A nanobody against the DUF4873 domain-containing protein from Nocardiaceae

Target sequence: MTDFTDEHDEPTGYRGPAHVTVGQHPAVIVDVELSGNFEPISGRFVWRGRVRELTHALGGGVDVSAGTELAVATPDGSGVARVSGTDLWGSHMVDGVTRPPFPMRDDLENTDGLL

Starting nanobody, numbered sequentially along the chain: QVQLQESGGGLVQAGGSLRLSCAASGGTSSILSMGWFRQAPGKEREFVAASFWFGGFTYYADSVRGRFTISRDNAKNTVYLEMNSLKPEDTAVYYCAANSRVPHRVDNPNYYDFWGQGTQVTVSS

Predicted complex (target, then binder):
Amino acid sequence: MTDFTDEHDEPTGYRGPAHVTVGQHPAVIVDVELSGNFEPISGRFVWRGRVRELTHALGGGVDVSAGTELAVATPDGSGVARVSGTDLWGSHMVDGVTRPPFPMRDDLENTDGLL
Amino acid sequence: QVQLQESGGGLVQAGGSLRLSCAASGGTSSILSMGWFRQAPGKEREFVAASFWFGGFTYYADSVRGRFTISRDNAKNTVYLEMNSLKPEDTAVYYCAANSRVPHRVDNPNYYDFWGQGTQVTVSS
């Protein structure tokens, strides 16, 4: 981390409906909240998020445990995430495995307005 | 409110082909998926195919995979079902359906909010 990783670093992500596939189960559409940023320590783009109501959408008797991979698609792209756990409301927390299902930020100009 | 209109049904000999269309109108910006179901006399309505409004993803029932192709034209708010190698058991009323809510499960008719009136497909021996 440096003092020069300044205010130009807006989070990139996606919030809204996403197409999610788990193993051999029929695909579902659920709300997701995904975000990511470049991590200076790792030197990689890292993304993570939450997948809402996945157990409900998949139907009874289908539990999605930590370590399960989800294929996630949004209007902006597709990627794979791995379940890391659940929150108090039963949403699945996920960490990105592949490139994210949303555009990564351009390095040149990433703000709405020029400074 | 979303309105769905199917067309393209008819009588065809076994081994033949048909292309069904489903045009959506009214409130279409909220549609997340569109699909096709079919119902033969005396049977329950069954899933045939679905297409998501984004990402180009498609799903097929096992009984039609490899023979049917679903596609979409977002500019016309229309989905198509191209049916090839038709068999007498494909005879049914084919219904277009659309979904605008989450969570959604593509193969379950209870998860679709809007339905067309259906178009008859008859495959003769």

All structures and outcomes here are model predictions, and none has been checked by experiment.

1. The nanobody's CDR2 edits F52V and F54L were predicted to be tolerated, with no real change from the starting sequence. V52 still lay against target H19 and I29. L54 kept the phenylalanine's contacts with target A18, T74 and P75 and added P17. Aliphatic side chains apparently covered this largely nonpolar patch about as well as the rings had. The starting nanobody remained the parent sequence.

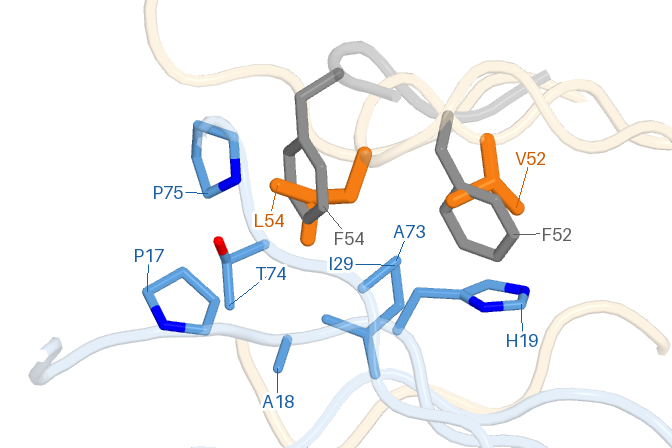
F52V and F54L near target P17, A18, H19, I29, T74 and P75, with old side chains gray, new ones orange and target residues blue. Here and below, any dashes link polar atoms that lie close in one sampled model; a bond that most other predictions lack is treated as absent in the text.

2. With F57N and R105Y, computed binding went down sharply. In the parent sequence, F57 had rested on target H19 and A73, and R105 in CDR3 had hydrogen-bonded to the backbone of target L58, in a helix. The new design could not be placed reliably, so either edit, or both, could have been responsible. Neither was kept.

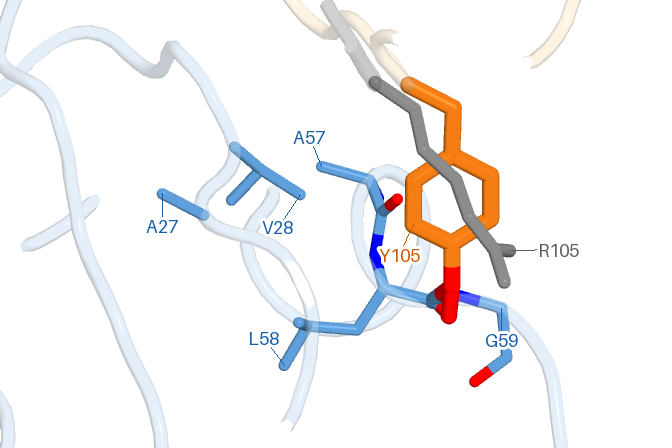
R105Y beside target A27, V28, A57 and L58.

3. The design carrying Y59D and P103A outperformed the parent sequence in silico. D59 preserved the tyrosine's hydrogen bond to target H19 but no longer reached A27. Residue 103 stayed against target E53, left A57 and gained a backbone hydrogen bond with I29. Proline has no amide hydrogen to donate, so alanine plausibly let CDR3 pair more fully with that target strand, although the edits were not separated. Nanobody F57, V102 and R105 also picked up target S78, P17 and P26, respectively. Both edits were carried forward.

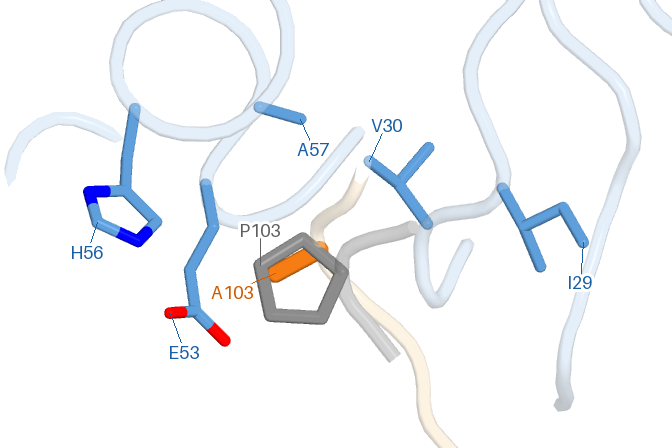
P103A among target I29, V30, E53 and A57.

4. S33V with R105Y was far inferior by the score. Residue 33, in CDR1, only grazed target I29 before and after. Y105 retained the arginine's contacts with target P26, V28 and L58 and hydrogen-bonded to the L58 backbone, while nanobody H104 lost its packing against I29. These small shifts did not explain so large a drop. The parent sequence was retained.

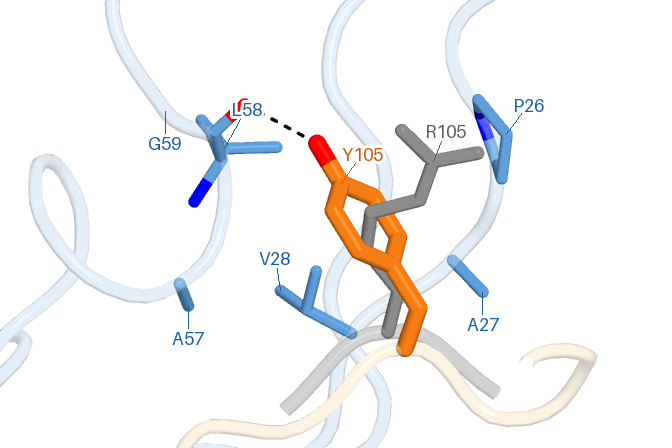
R105Y with target P26, V28, A57 and L58.

5. Computed binding went up with F52W and H104V. Where F52 had covered target H19 and I29, W52 extended to A18, A73 and T74 and hydrogen-bonded to the T74 backbone. An indole offers both a broader face and an NH donor, which probably suited this site spanning neighboring strands. V104, a residue that favors extended backbone, maintained the histidine's backbone bond and packing with target I29. Nanobody R105 gained target A57 and a bond to the L58 backbone, while nanobody V106 lost target V28. The contacts pointed toward W52 without isolating it, and the pair entered the parent sequence.

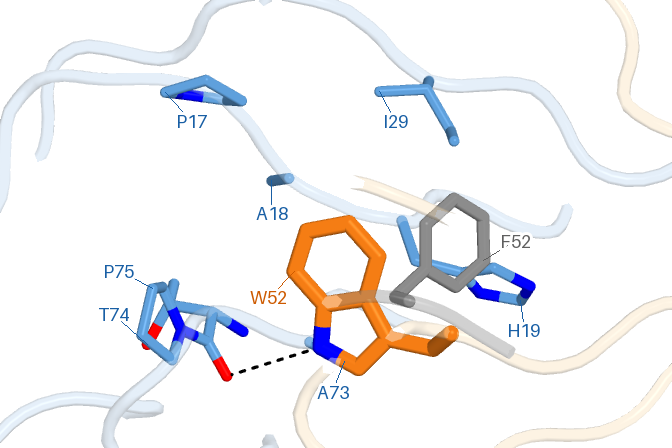
F52W amid target A18, H19, I29, A73 and T74.

6. Together, F57K, D59Y and Y111S were predicted to be advantageous. K57 lay against target H19 and A73 as the phenylalanine had, presumably through its aliphatic stem, but gave up S78. The restored Y59 met target P26 instead of forming the aspartate's hydrogen bond to H19. Position 111 had no lasting target contact as either residue. The contacts offered no clear reason for the gain, though the H19 bond was evidently dispensable here. This design became the parent sequence.

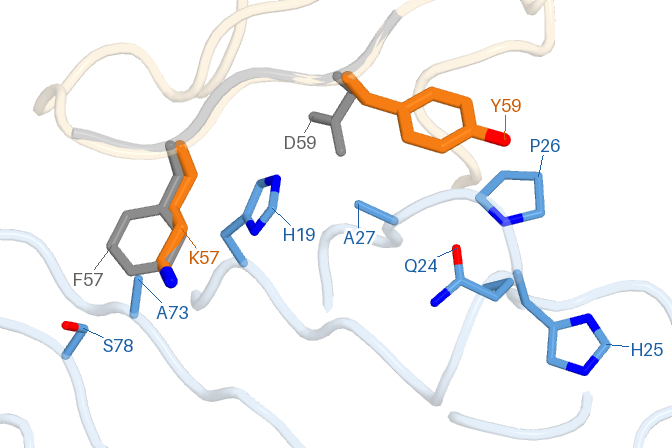
F57K and D59Y near target H19, P26, A73 and S78.

7. The CDR3 edits R105Q and V106Y underperformed badly in silico. R105 had contacted target P26, A57 and L58 and bonded to the L58 backbone. V106 had paired its backbone with target A27 and nestled against A27 and I29. No dependable pose emerged afterward. Glutamine's shorter reach and lack of charge, or tyrosine's bulk beside the strand, might have been the cause. Both edits were dropped.

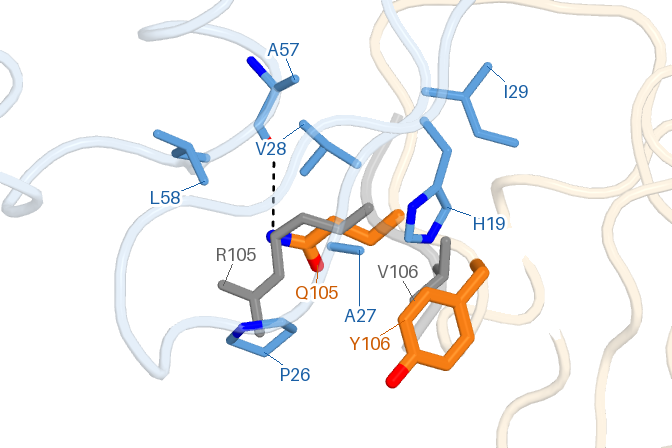
R105Q and V106Y beside target P26, A27, I29, A57 and L58.

8. S33K and R101G were predicted to be severely damaging and were discarded. S33 had sat against target I29, which R101 had only brushed, and the edited nanobody's position was uncertain. A long, charged lysine may have fitted poorly beside the isoleucine, or glycine may have loosened CDR3.

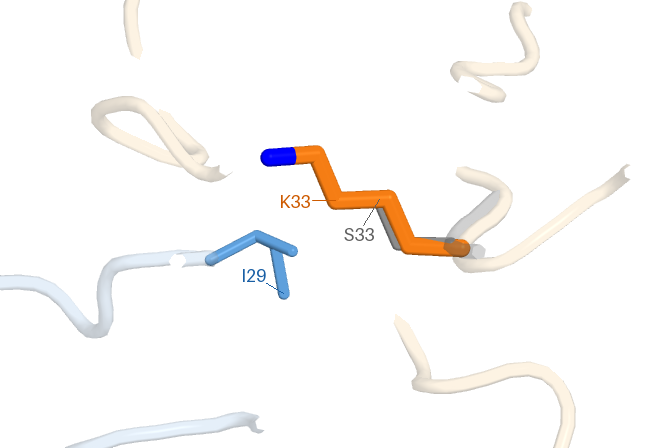
S33K next to target I29, with the variant overlaid on the earlier design's pose.

9. Combining F54I, V102L and A103G sent computed binding far down. I54 still touched target P75, and L102 kept the valine's contacts with P17, I29, V30 and D31. G103 held the backbone bond to target I29 but lost E53. Elsewhere, nanobody L32 and W52 came away from target I29, and K57 from H19. W52 gained target P75 and Y59 bonded to H19, yet the thinner cover over I29, or a more flexible CDR3, may have mattered more. The parent sequence stood.

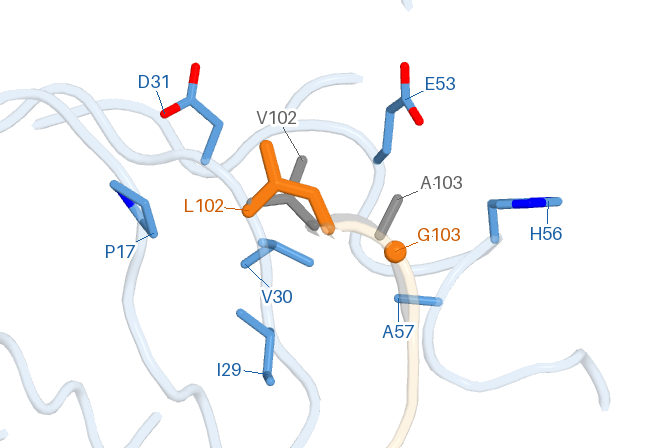
V102L and A103G with target P17, I29, V30, D31 and E53.

10. The design with R105S and V106L was much inferior by the score. S105 only skimmed target P26, A27, V28 and A57, and the arginine's hold on L58 was gone, as might be expected of so short a side chain. L106 preserved the valine's contacts with target A27 and I29 and added H19. CDR2 contacts shifted too: W52 lost its bond to target T74 and took over P75 from F54, while Y59 replaced K57 at H19. Either edit could have unsettled the interface, and neither was adopted.

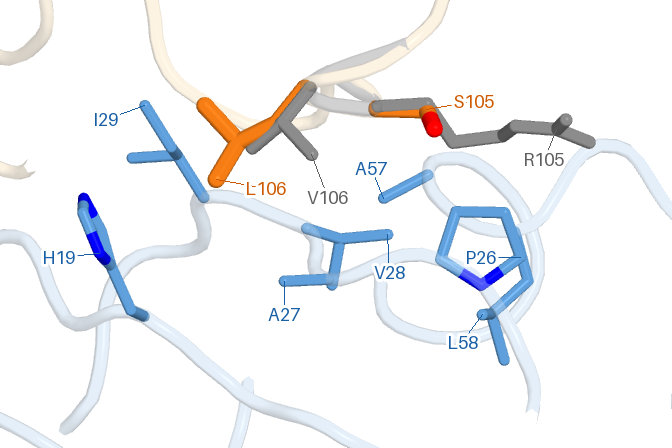
R105S and V106L among target H19, P26, A27, I29, A57 and L58.

11. K57N, N99V and V104Y underperformed the parent sequence in silico and were set aside. N57 stayed on target H19 but lost A73. V99 pressed against target I29, which the asparagine had hardly reached. Y104 kept its backbone bond with I29, but its packing moved to target H56, and nanobody L32 also lost I29. The new valine contact may not have made up for these losses.

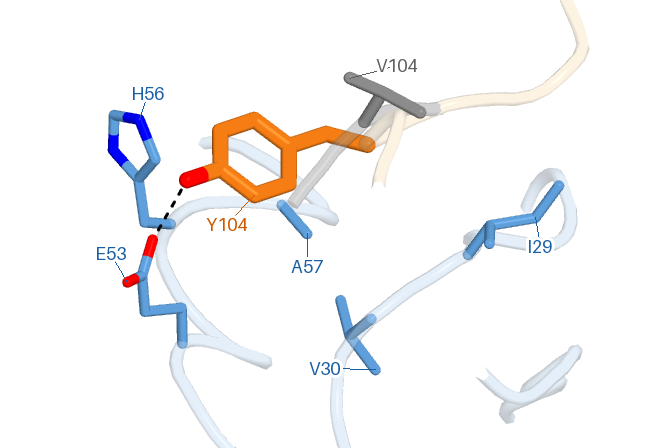
V104Y near target I29, E53, H56 and A57.

12. Computed binding fell steeply with Y59I, R105Y and D107Y. All three original residues had touched target P26, and R105 had also reached A57 and L58. The design yielded no trustworthy complex. Remodeling so much around the P26 loop, including removing both charges, may have been too disruptive. The parent sequence was unchanged.

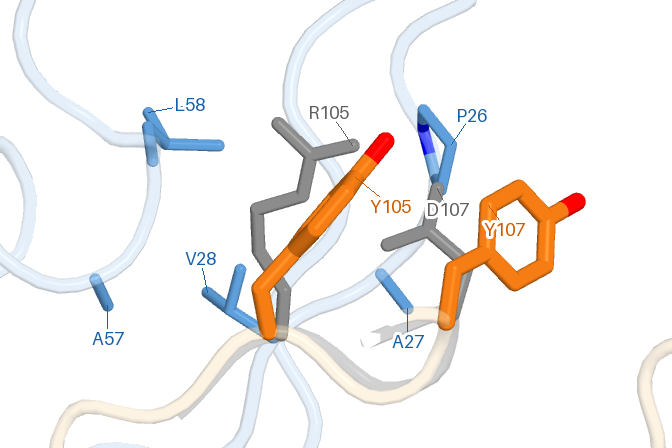
R105Y and D107Y beside target P26, A27, A57 and L58.

13. V102T and V104I were predicted to be tolerated, leaving the design level with the parent sequence. T102 retained the valine's contacts with target P17, I29, V30 and D31 and added a hydrogen bond to D31. I104 kept both the backbone bond and packing at target I29. Both replacements are beta-branched like valine, which probably preserved the loop's shape. The extra bond brought no evident net gain, and the edits were not carried forward.

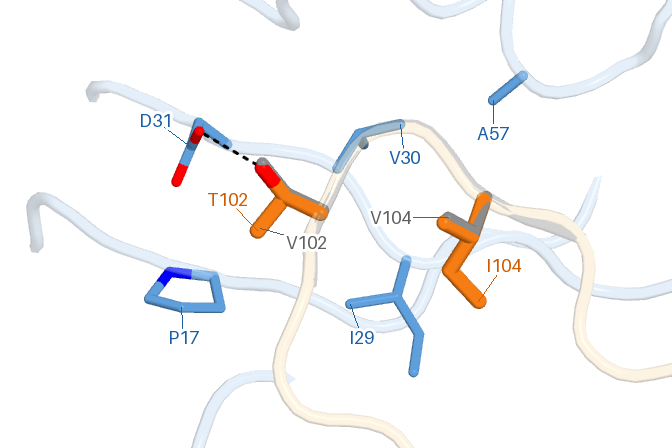
V102T and V104I with target P17, I29, V30 and D31.

14. W52L with K57R was predicted to be highly damaging. Of the tryptophan's target partners, L52 held only H19, losing A18, I29, A73, T74 and the hydrogen bond. R57 left target H19 and A73 for glancing contact with T21 and A71. Nanobody L32 and F54 formed new hydrogen bonds to H19, suggesting a rearranged interface. Since valine had been tolerated in place of F52 in design 1, the loss may have reflected tryptophan's extra reach, or the arginine, rather than a need for any ring. Neither edit was kept.

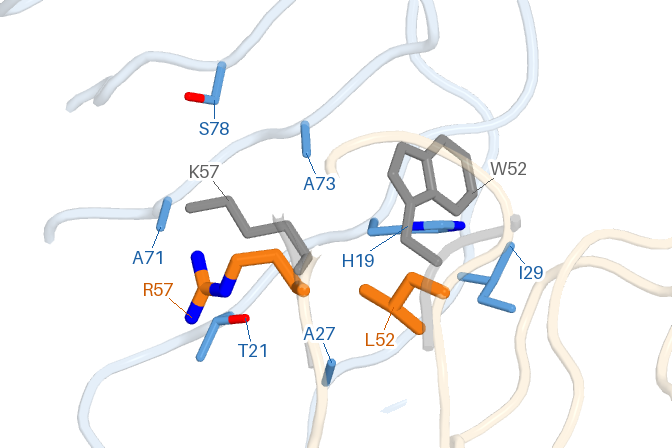
W52L and K57R near target H19, T21, I29, A71 and A73.

15. The combination of W52Y, V104L and D107Y scored as far inferior and was dropped. The original residues had engaged the target's H19 and T74 patch, I29 and P26, respectively, but the new contacts could not be read with confidence. Tyrosine may not have reproduced the indole's shape and donor position, though the other edits could equally have contributed.

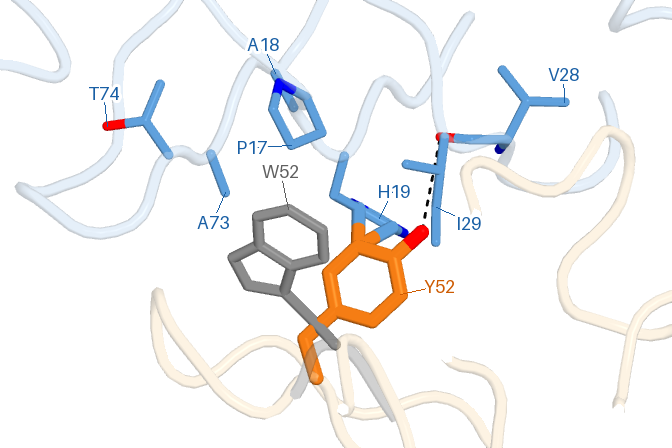
W52Y among target A18, H19, I29, A73 and T74.

16. N99D and R105Y underperformed by a wide margin in silico, leaving the parent sequence in place. N99 had lightly touched target I29, and R105 had spanned P26, A57 and L58. No reliable pose was found. A carboxylate near the isoleucine may have been costly, but the loss of R105 was a feature shared with several other sharp declines.

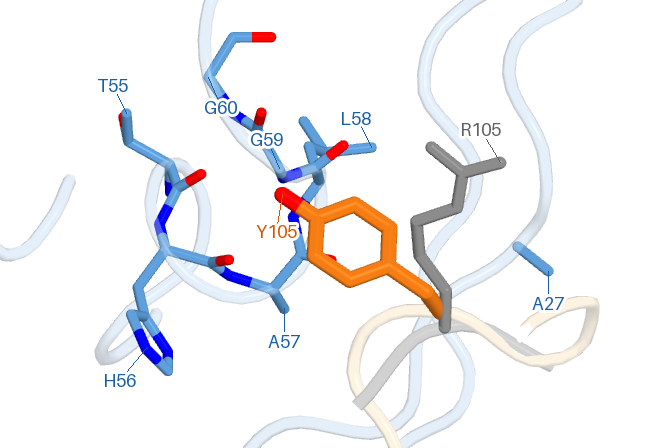
R105Y near target A27, A57 and L58, with the variant overlaid on the earlier design's pose.

Design 6 was the best overall, far superior to the start by the score and with a confidently predicted interface. It carried F52W, F57K, P103A, H104V and Y111S, with position 59 back at tyrosine.

Final sequence: QVQLQESGGGLVQAGGSLRLSCAASGGTSSILSMGWFRQAPGKEREFVAASWWFGGKTYYADSVRGRFTISRDNAKNTVYLEMNSLKPEDTAVYYCAANSRVAVRVDNPNSYDFWGQGTQVTVSS

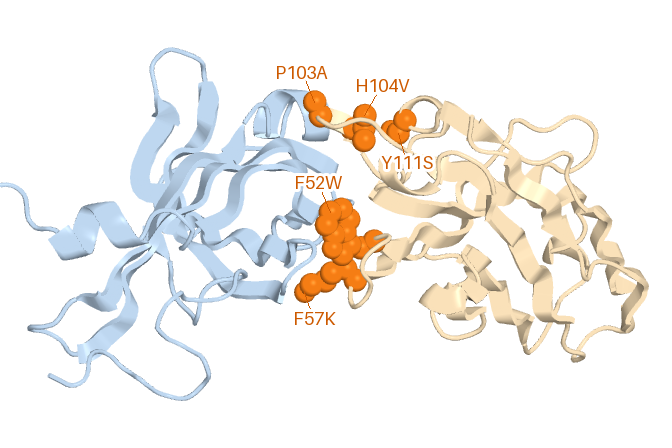
The final complex, with the target pale blue, the nanobody pale orange and side chains that differ from the start as orange spheres.

The predictions favor a binder centered on the target's A27 to D31 strand. Nanobody residues 103 and 104 paired their backbones with target I29, and residue 106 with A27. The favored side chains were compact: valine or threonine at 102, alanine at 103, valine or isoleucine at 104, and valine at 106. Nanobody L32 and S33 added cover over target I29. In CDR2, the predictions favor tryptophan at 52 to span target H19, I29 and T74, a hydrophobic residue at 54 against P75, and lysine at 57 against H19 and A73.

On the other flank, they favor arginine at 105, linking the target's P26 loop to the helix at L58, with nanobody Y59 and D107 beside P26. Every design that replaced R105 fell sharply, although none changed it alone. With the same caveat, the predictions argue against replacing W52, putting glycine at 101 or 103, enlarging 33 or 106, or introducing tyrosine at 104 or 107.